# A minibinder against DinB: side-chain changes across the interface

## The covered surface

The binder covered a largely helical face of the damage-inducible protein DinB from Sphingobacteriaceae. This surface combined a run of acidic residues, a polar and hydrophobic middle section, and the loop at the target's C-terminus.

Target sequence: MQSFRDKLDDLLNYTFIADKRIISVFESMTSPIPQAEALFSHVLNSQHIWVKRMQYEPQEYERFQHHSVSNFRQIQAENASLLRYCLDTYPLETRVSYANSQGEEFTDAVGDILFHVINHSTYHRAQIASIFRKGGYQPPVTDYIFMKREGLL

Starting binder, 69 residues: QEDPEALYRQIMSYARKLPNADYLIRLARRAFRRVRRLAKRDPEVAEYYFAQLRGILERLRALYRRQQQ

Predicted complex (target, then binder):
């Protein structure tokens, strides 16, 4: 039976590859879609903020900060490296204390935070795919099970 | 550190030197198999897994330096 840590490892790899395919579509556009860029910037910002919370370091990006498409790959690569570090270094039951923008305090386990990051990206990726289609761009195939069948995971 | 096989050999040399690094060694084996499997089929994804190998080596080097102190 695959451990929870091994499943999170698998899903972080999936998330990176799926989001890389989304970035490739952004990079191919001749007619930008700002709504999709804002959503994907939010995905990248959320990953960054959660890493900084787990590391007890100040965030460098705001939740809804805009990033240009030309920076997406760099930010994604940095997020992937830091998320990997968190998964590989912290016990999954480690409690992380943080405050939201309203000063409310919360405590969550590293395992739940990593799962939330994965789930949050998947949620917004579906919204972005719909926006791509409406804008005349073919959304990439990002079904998890297909990537398993292809040997990507 | 451009050659996945050379990088992997360096990582595996730490298996004997660092008894508490079994998890990192297991991660490296998985990442290396993915690099080899995907290098021709999907070079961009293979590079993602190769970057994981680089990160693991850096962490193993840091752990080893700390053990030497």
């Amino acid at each position: 039976m695959q451990s929870f840590r091994d499943k999170l490892d698998d899903l972080l790899n999936y998330t990176f590859i799926a989001d890389k395919r989304i970035i490739s579509v952004f990079e191919s556009m001749t007619s930008p879609i700002p709504q999709a860029e804002a959503l994907f910037s939010h995905v990248l910002n959320s990953q960054h903020i959660w890493v900084k919370r787990m590391q007890y370091e100040p965030q460098e990006y705001e939740r809804f900060q805009h990033h240009s498409v030309s920076n997406f790959r760099q930010i994604q690569a940095e997020n992937a490296s830091l998320l990997r570090y968190c998964l590989d270094t912290y016990p999954l039951e480690t409690r992380v204390s943080y405050a939201n923008s309203q000063g409310e305090e919360f405590t969550d386990a590293v395992g739940d935070i990593l799962f939330h990051v994965i789930n949050h990206s998947t949620y917004h990726r579906a919204q972005i795919a719909s926006i791509f289609r409406k804008g005349g761009y073919q959304p990439p195939v990002t079904d998890y099970i297909f990537m398993k069948r292809e040997g990507l995971l | 550190q451009e050659d996945p096989e050379a990088l992997y050999r360096q990582i595996m040399s730490y298996a004997r030197k660092l008894p508490n690094a079994d998890y990192l060694i297991r991660l490296a084996r998985r990442a290396f198999r993915r690099v080899r499997r995907l290098a021709k089929r999907d070079p961009e994804v293979a590079e993602y897994y190769f970057a994981q190998l680089r990160g693991i080596l850096e962490r193993l080097r840091a752990l080893y330096r700390r053990q030497q102190q």

Binder helix 2 ran from target R5, D6 and D88 to the loop spanning target E150 to L153. Helix 3 crossed target K20, I17, F16 and N13 and reached target Y85 and T89. All structures, and all judgments of whether a change strengthened, weakened or preserved binding, came from computation rather than measurement. Each design was built on the current lead, initially the starting binder, and compared with it.

## The C-terminal loop and the middle of the site

R34K+R41Q altered two helix 2 arginines: R34 rested against target L153, and R41 hydrogen-bonded to the backbone of target E150. Carrying both changes, the binder was predicted to bind like the current lead, which was retained. K34 stayed against L153 and added a hydrogen bond to the backbone of target G151, while Q41 only grazed E150. Binder R30 lost its salt bridge to target D6 and lay near the like charge of target R84. Gains and losses may have offset each other.

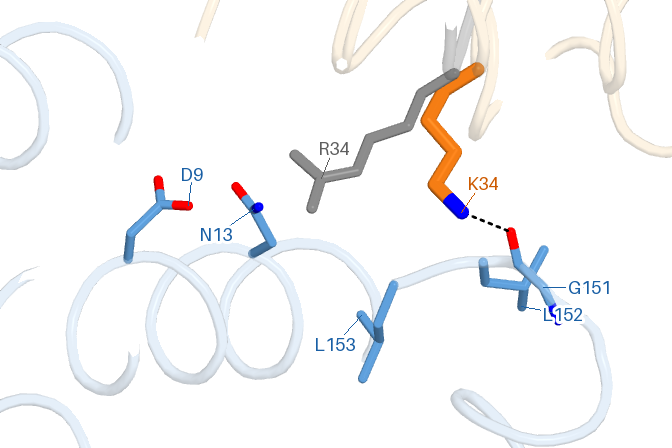
R34K beside target G151, L152 and L153, with the old side chain gray, the new one orange and target residues blue. Here and below, any dashes link polar atoms that lie close in one sampled model; only those that persist from model to model count as bonds in the text.

V45H+Y48R changed helix 3, where V45 contacted target I17, and Y48 lay against target N13 and F16 while hydrogen-bonding to N13. Set against the current lead, the variant's computed binding was far inferior. No reliable bound arrangement emerged. Placing polar or charged groups against a hydrophobic patch was a plausible cause, although neither change was tested alone.

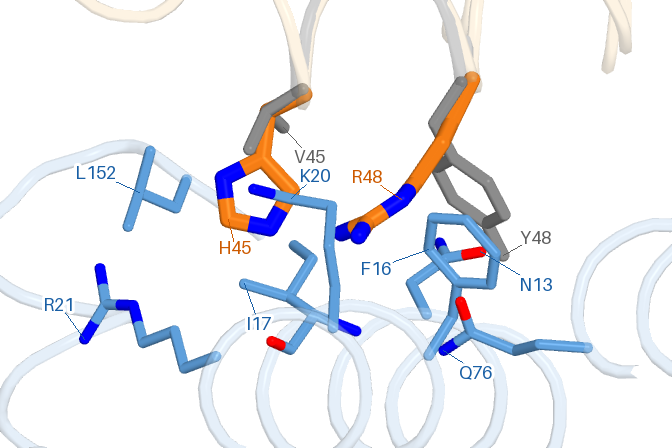
Y48R and V45H, laid onto the earlier design's pose, near target N13, F16, I17 and K20.

R30V+Q52E replaced R30, which formed a salt bridge with target D6, and Q52, which hydrogen-bonded to target N13. In the predicted comparison with the current lead, the variant bound far more weakly. V30 made no stable contact. E52 paired with target R84 but also sat near the negatively charged target D9. New hydrogen bonds formed from binder Y48 to R84 and from binder R59 to the backbone of target D88. These apparently did not make up for removing a positive charge and adding a negative one beside an acidic surface.

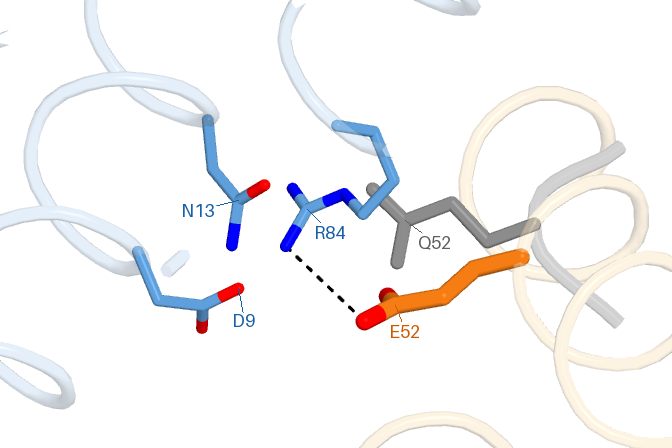
Q52E with target D9, N13 and R84.

R26M+Y49M removed the salt bridge between R26 and target D6, along with a tyrosine that touched target N13 and hydrogen-bonded to the backbone of target L152. The pair severely impaired predicted binding, and the binder could not be placed with confidence. Methionine offers neither a charge nor a hydroxyl, so either loss, or both, could have been responsible.

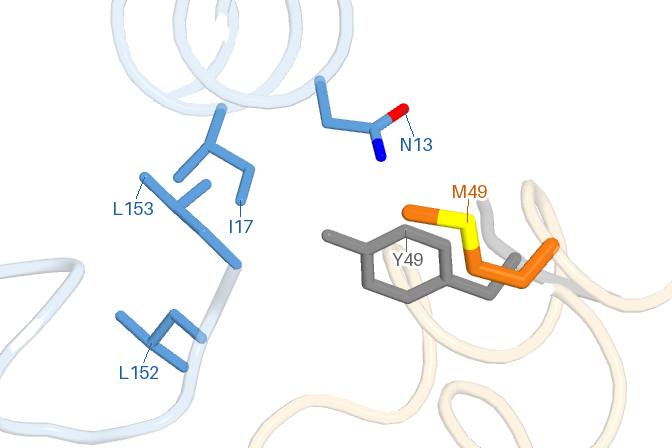
Y49M with target N13, I17, L152 and L153.

R34L+R41N returned to the arginines that met target L153 and the backbone of target E150. The expected effect on affinity was detrimental. L34 still lay against L153, but N41 had no lasting contact, and binder R30 again lost its bridge to target D6. Since that bridge had also been lost in R34K+R41Q, the difference more likely lay in the missing positive charge at position 34, the shorter reach at 41, or both.

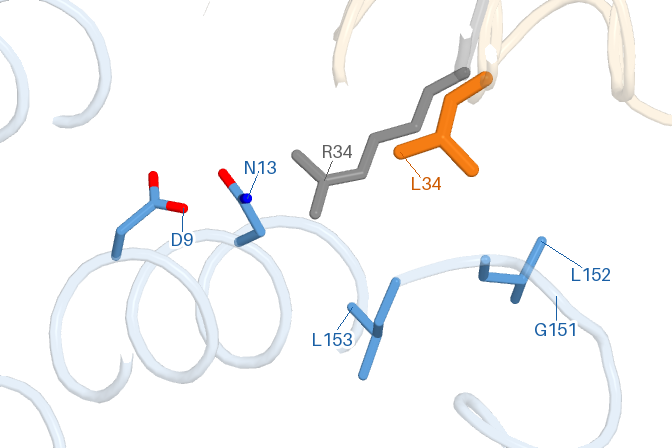
R34L with target G151, L152 and L153.

R36L changed a helix 2 residue that had no stable contact with the target. With this change, the binder was predicted to bind about as well as the current lead. The leucine was equally uninvolved, and the starting binder remained the lead.

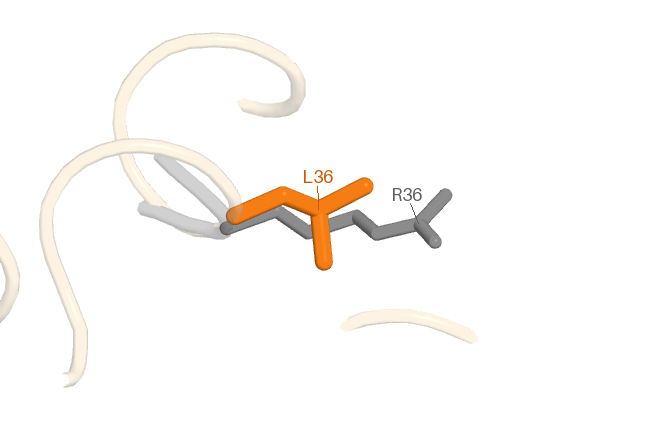
R36L, with no target residue close enough to be drawn.

## The two ends of helix 2

Y23I replaced a tyrosine early in helix 2 that lay against target R5 and D88 and hydrogen-bonded to D88. Against the current lead, its computed binding was superior, and it became the new lead. I23 kept the contact with R5 and gave up the hydrogen bond. Farther along the helix, binder R30 gained a salt bridge to target D10 and a hydrogen bond to the backbone of target D6, while binder R34 paired with target D9. The smaller side chain may have let the helix settle so that its arginines better reached the aspartates.

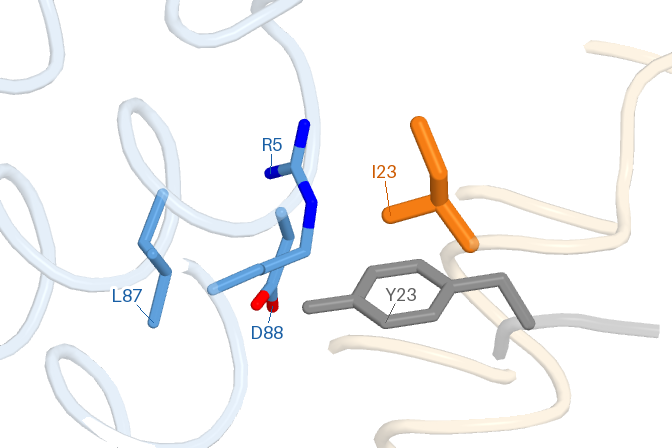
Y23I with target R5, L87 and D88.

L38F, made on the Y23I lead, enlarged a leucine that rested on target L152 near the other end of the helix. The variant was predicted to bind far more weakly than the current lead, and no dependable complex was obtained. Because both side chains are hydrophobic, the likely problem was shape: a rigid aromatic ring may not have fitted against the loop.

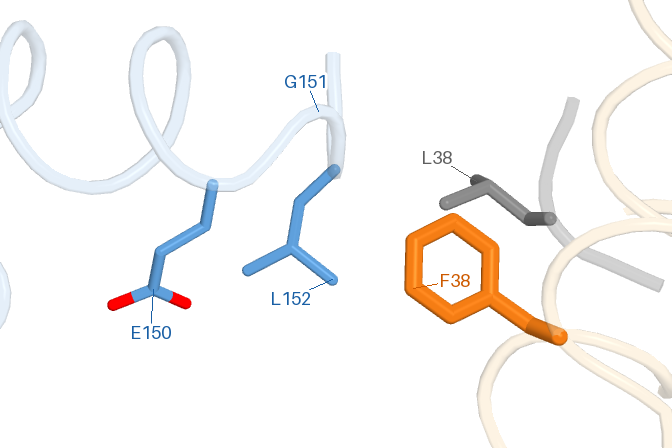
L38F with target E150, G151 and L152.

R41L+E44I replaced R41, which hydrogen-bonded to the backbone of target E150, and E44 on helix 3, which lay against target K20 and formed a salt bridge with it. Together the changes sharply reduced modelled binding, leaving the binder's position uncertain. Neither aliphatic side chain could reproduce these polar interactions. The earlier tolerance of R41Q, alongside R34K, suggested that arginine itself was not essential at 41, but the two changes here could not be separated.

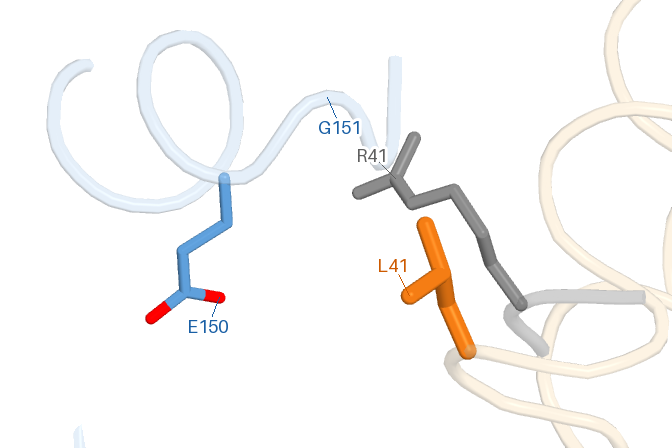
R41L with target E150 and G151.

## The surface around target D88 and D6

R59F changed a helix 3 arginine that, in the current lead, contacted target Y85 and D88 and formed a salt bridge with D88. The predicted effect on affinity was unfavorable. F59 lay against target T89 instead, and this nonpolar contact apparently did not replace what the arginine had supplied.

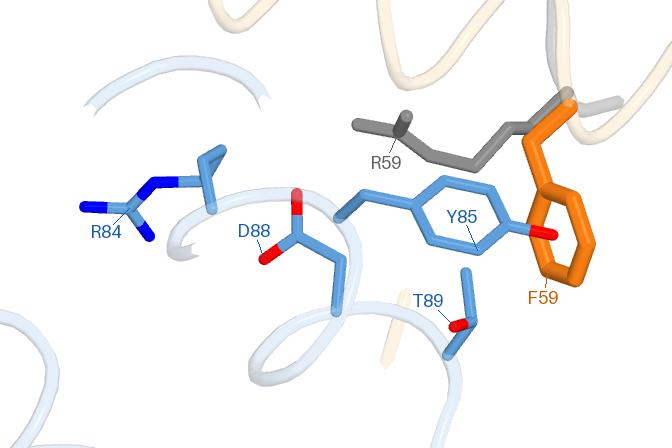
R59F with target Y85, D88 and T89.

R59Q put a neutral, polar side chain in place of the same arginine beside target Y85 and D88. Carrying it, the binder was also predicted to bind worse than the current lead. Q59 retained the Y85 contact and hydrogen-bonded to target T89. As both an aromatic and a polar replacement fell short, the position probably benefited from arginine's length and its positive charge near D88.

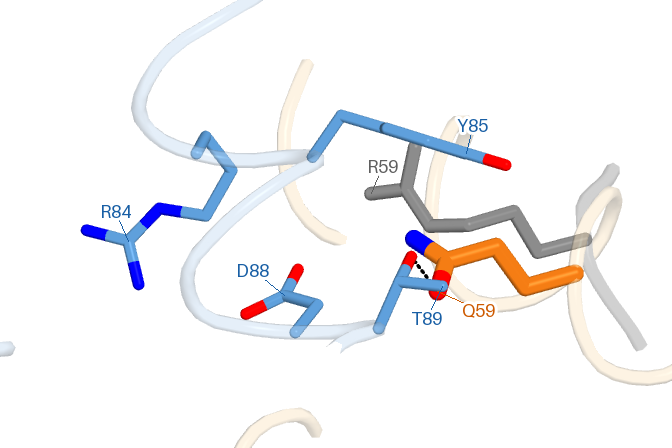
R59Q with target Y85, D88 and T89.

R26Y replaced an arginine that lay against target D6 and formed a salt bridge with it. The variant's computed binding was far inferior to that of the current lead. Y26 still touched D6 and hydrogen-bonded to it, but binder R30 lost its bridge to target D10, and binder L24 lost contact with target D88. A neutral hydrogen bond seemed a poor substitute for the charge pair, and the ring may have disturbed the seating of the helix. This single change also made the loss of R26 a credible contributor to the R26M+Y49M result.

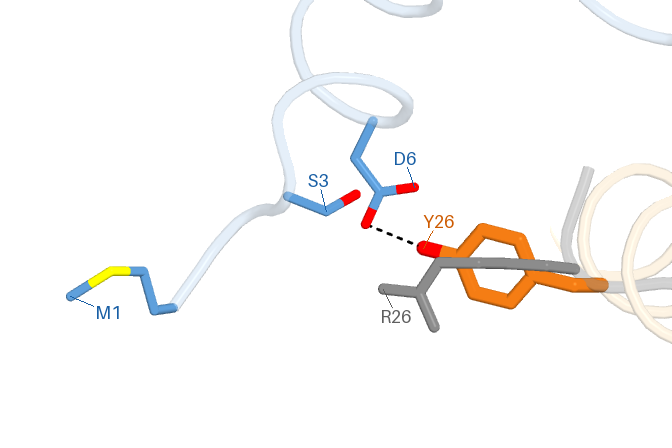
R26Y with target M1, S3 and D6.

L27S+V45L altered L27 on helix 2, which contacted target D9 and D88, and V45 on helix 3, which contacted target I17. The variant was predicted to bind more tightly than the current lead and took its place, with Y23I retained. S27 hydrogen-bonded to D88, and L45 reached target L152 as well as I17. Binder L24 no longer touched D88, nor did binder E44 pack against target K20, although their salt bridge persisted. A small hydroxyl plausibly suited the carboxylates better than leucine had, and a longer aliphatic chain could span two hydrophobic residues. Neither change could be credited alone.

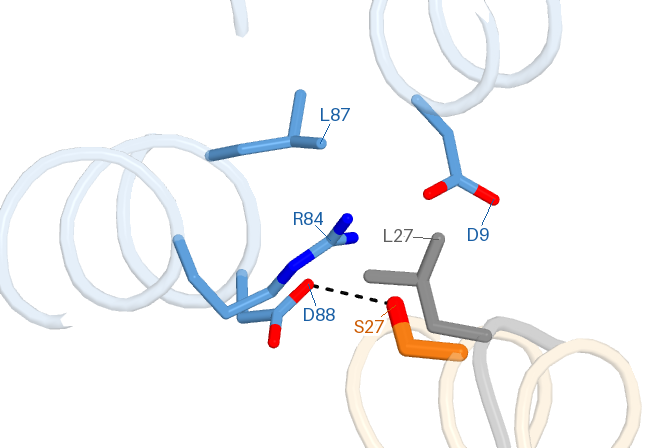
L27S with target D9, R84, L87 and D88.

## The periphery

R54K, made on the Y23I+L27S+V45L lead, exchanged a helix 3 residue that did not stably touch the target. The change did not appreciably move predicted binding. K54 kept the charge and likewise made no contact.

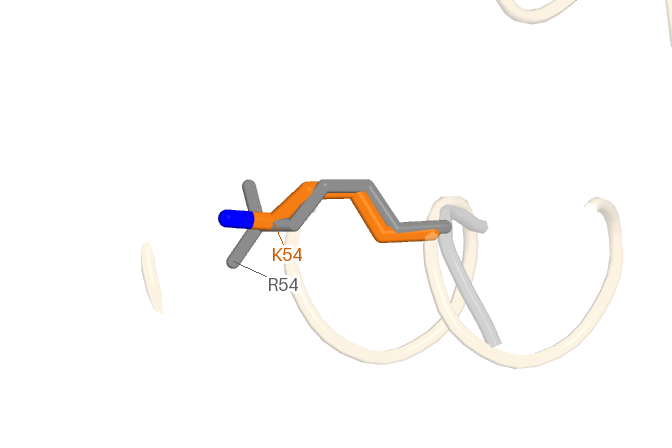
R54K, with no target residue near enough to be shown.

K17Q+I56V changed K17, a loop residue without lasting target contacts, and I56, a helix 3 residue that only brushed target D88. No clear effect on affinity was expected from the calculation. Q17 remained uninvolved and V56 still skimmed D88. Binder R30 gained a contact with target D9, with no evident benefit.

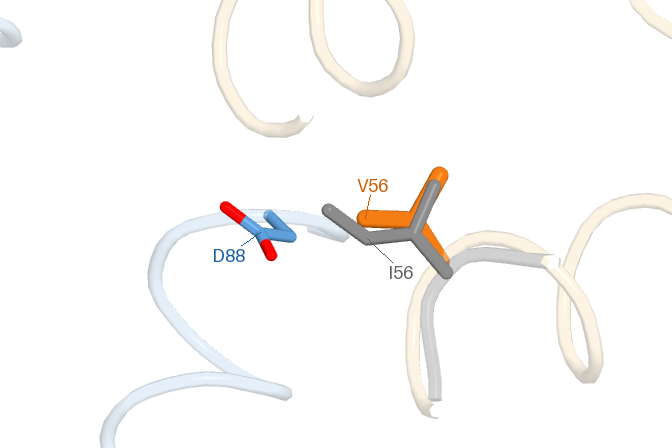
I56V with target D88.

L63R placed a charge late in helix 3, where the leucine had no persistent target contact. The resulting binder was predicted to bind much like the current lead. R63 found no partner, suggesting that extra positive charge was of little use unless it reached a target carboxylate.

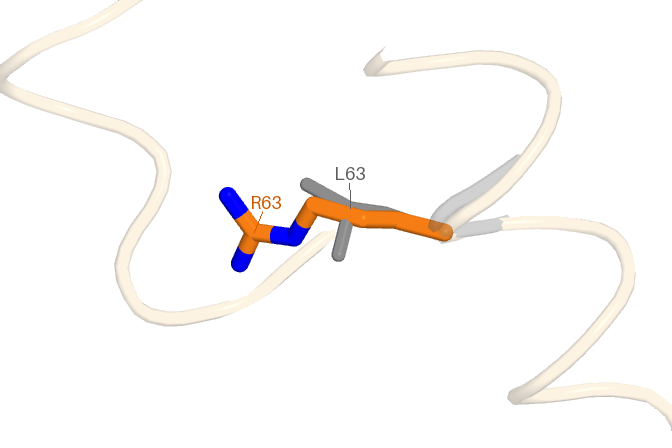
L63R, with no target residue within drawing range.

D22E lengthened an acidic side chain early in helix 2 that made no regular contact with the target. Its computed binding was essentially indistinguishable from that of the current lead. Although next to I23 in sequence, E22 did not engage the target either.

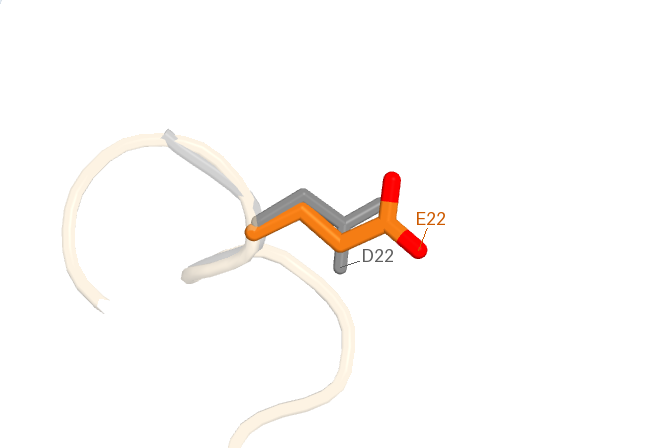
D22E, with no target residue close enough to appear.

A39E+E58K added a negative charge on helix 2 and reversed one on helix 3, both at positions without stable target contacts. The variant and the current lead were predicted to bind about equally. Neither new side chain joined the interface, which probably explained the tolerance. None of these peripheral changes was carried forward.

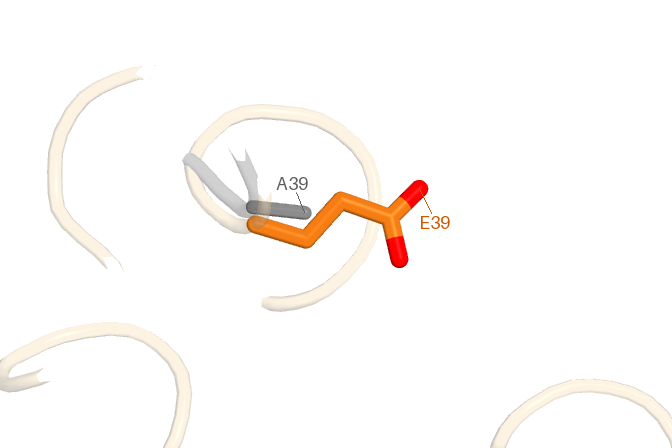
A39E, with no target residue near enough to be drawn.

## The interface as a whole

The best design overall was Y23I+L27S+V45L. Its predicted binding was far better than that of the starting binder, and its interface was modelled with confidence.

Final binder: QEDPEALYRQIMSYARKLPNADILIRSARRAFRRVRRLAKRDPELAEYYFAQLRGILERLRALYRRQQQ

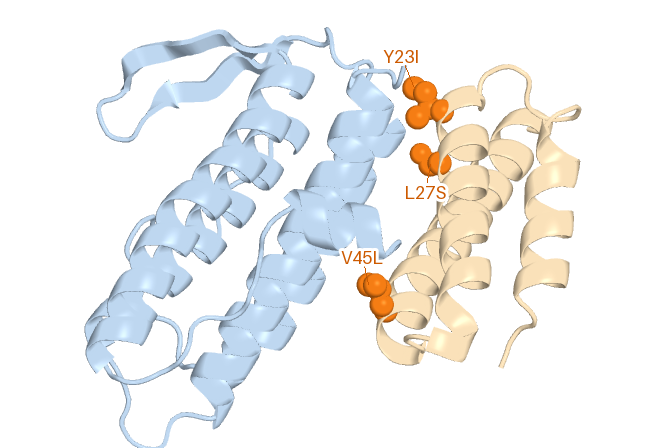
The final complex, with the target pale blue, the binder pale orange and side chains that differ from the start shown as orange spheres.

The predictions favored positive charge along the target's acidic stretch. In the final model, binder R26 paired with target D6, R30 with target D6, D9 and D10, and R34 with target D9 and D10. Beside them, smaller side chains were favored: isoleucine at 23 against target R5 and D88, and serine at 27, tested only together with V45L, hydrogen-bonding to D88. Arginine was preferred at 59, although in the final model it met target Y85 and T89 without the salt bridge to D88.

The hydrophobic patch at target I17 and L152 was best served by aliphatic side chains, with leucine at binder positions 38 and 45. Around it, binder Y48, Y49 and Q52 engaged target N13, Y48 also covered target F16, and binder E44 paired with target K20. Binder R34, R37, R41 and Y49 hydrogen-bonded to the backbone of the target's C-terminal residues. Support for these surrounding residues came from modelled contacts and paired changes, and R37 was never varied.

The predictions argued against aromatic rings at binder positions 26, 38 and 59, and against a neutral amide at 59. Less specifically, they disfavored polar or charged replacements at 45 and 48, an acid near target D9 combined with the loss of R30, and nonpolar substitutes for the residues that supplied salt bridges and backbone hydrogen bonds. Changes outside the contact surface were tolerated but brought no clear predicted gain.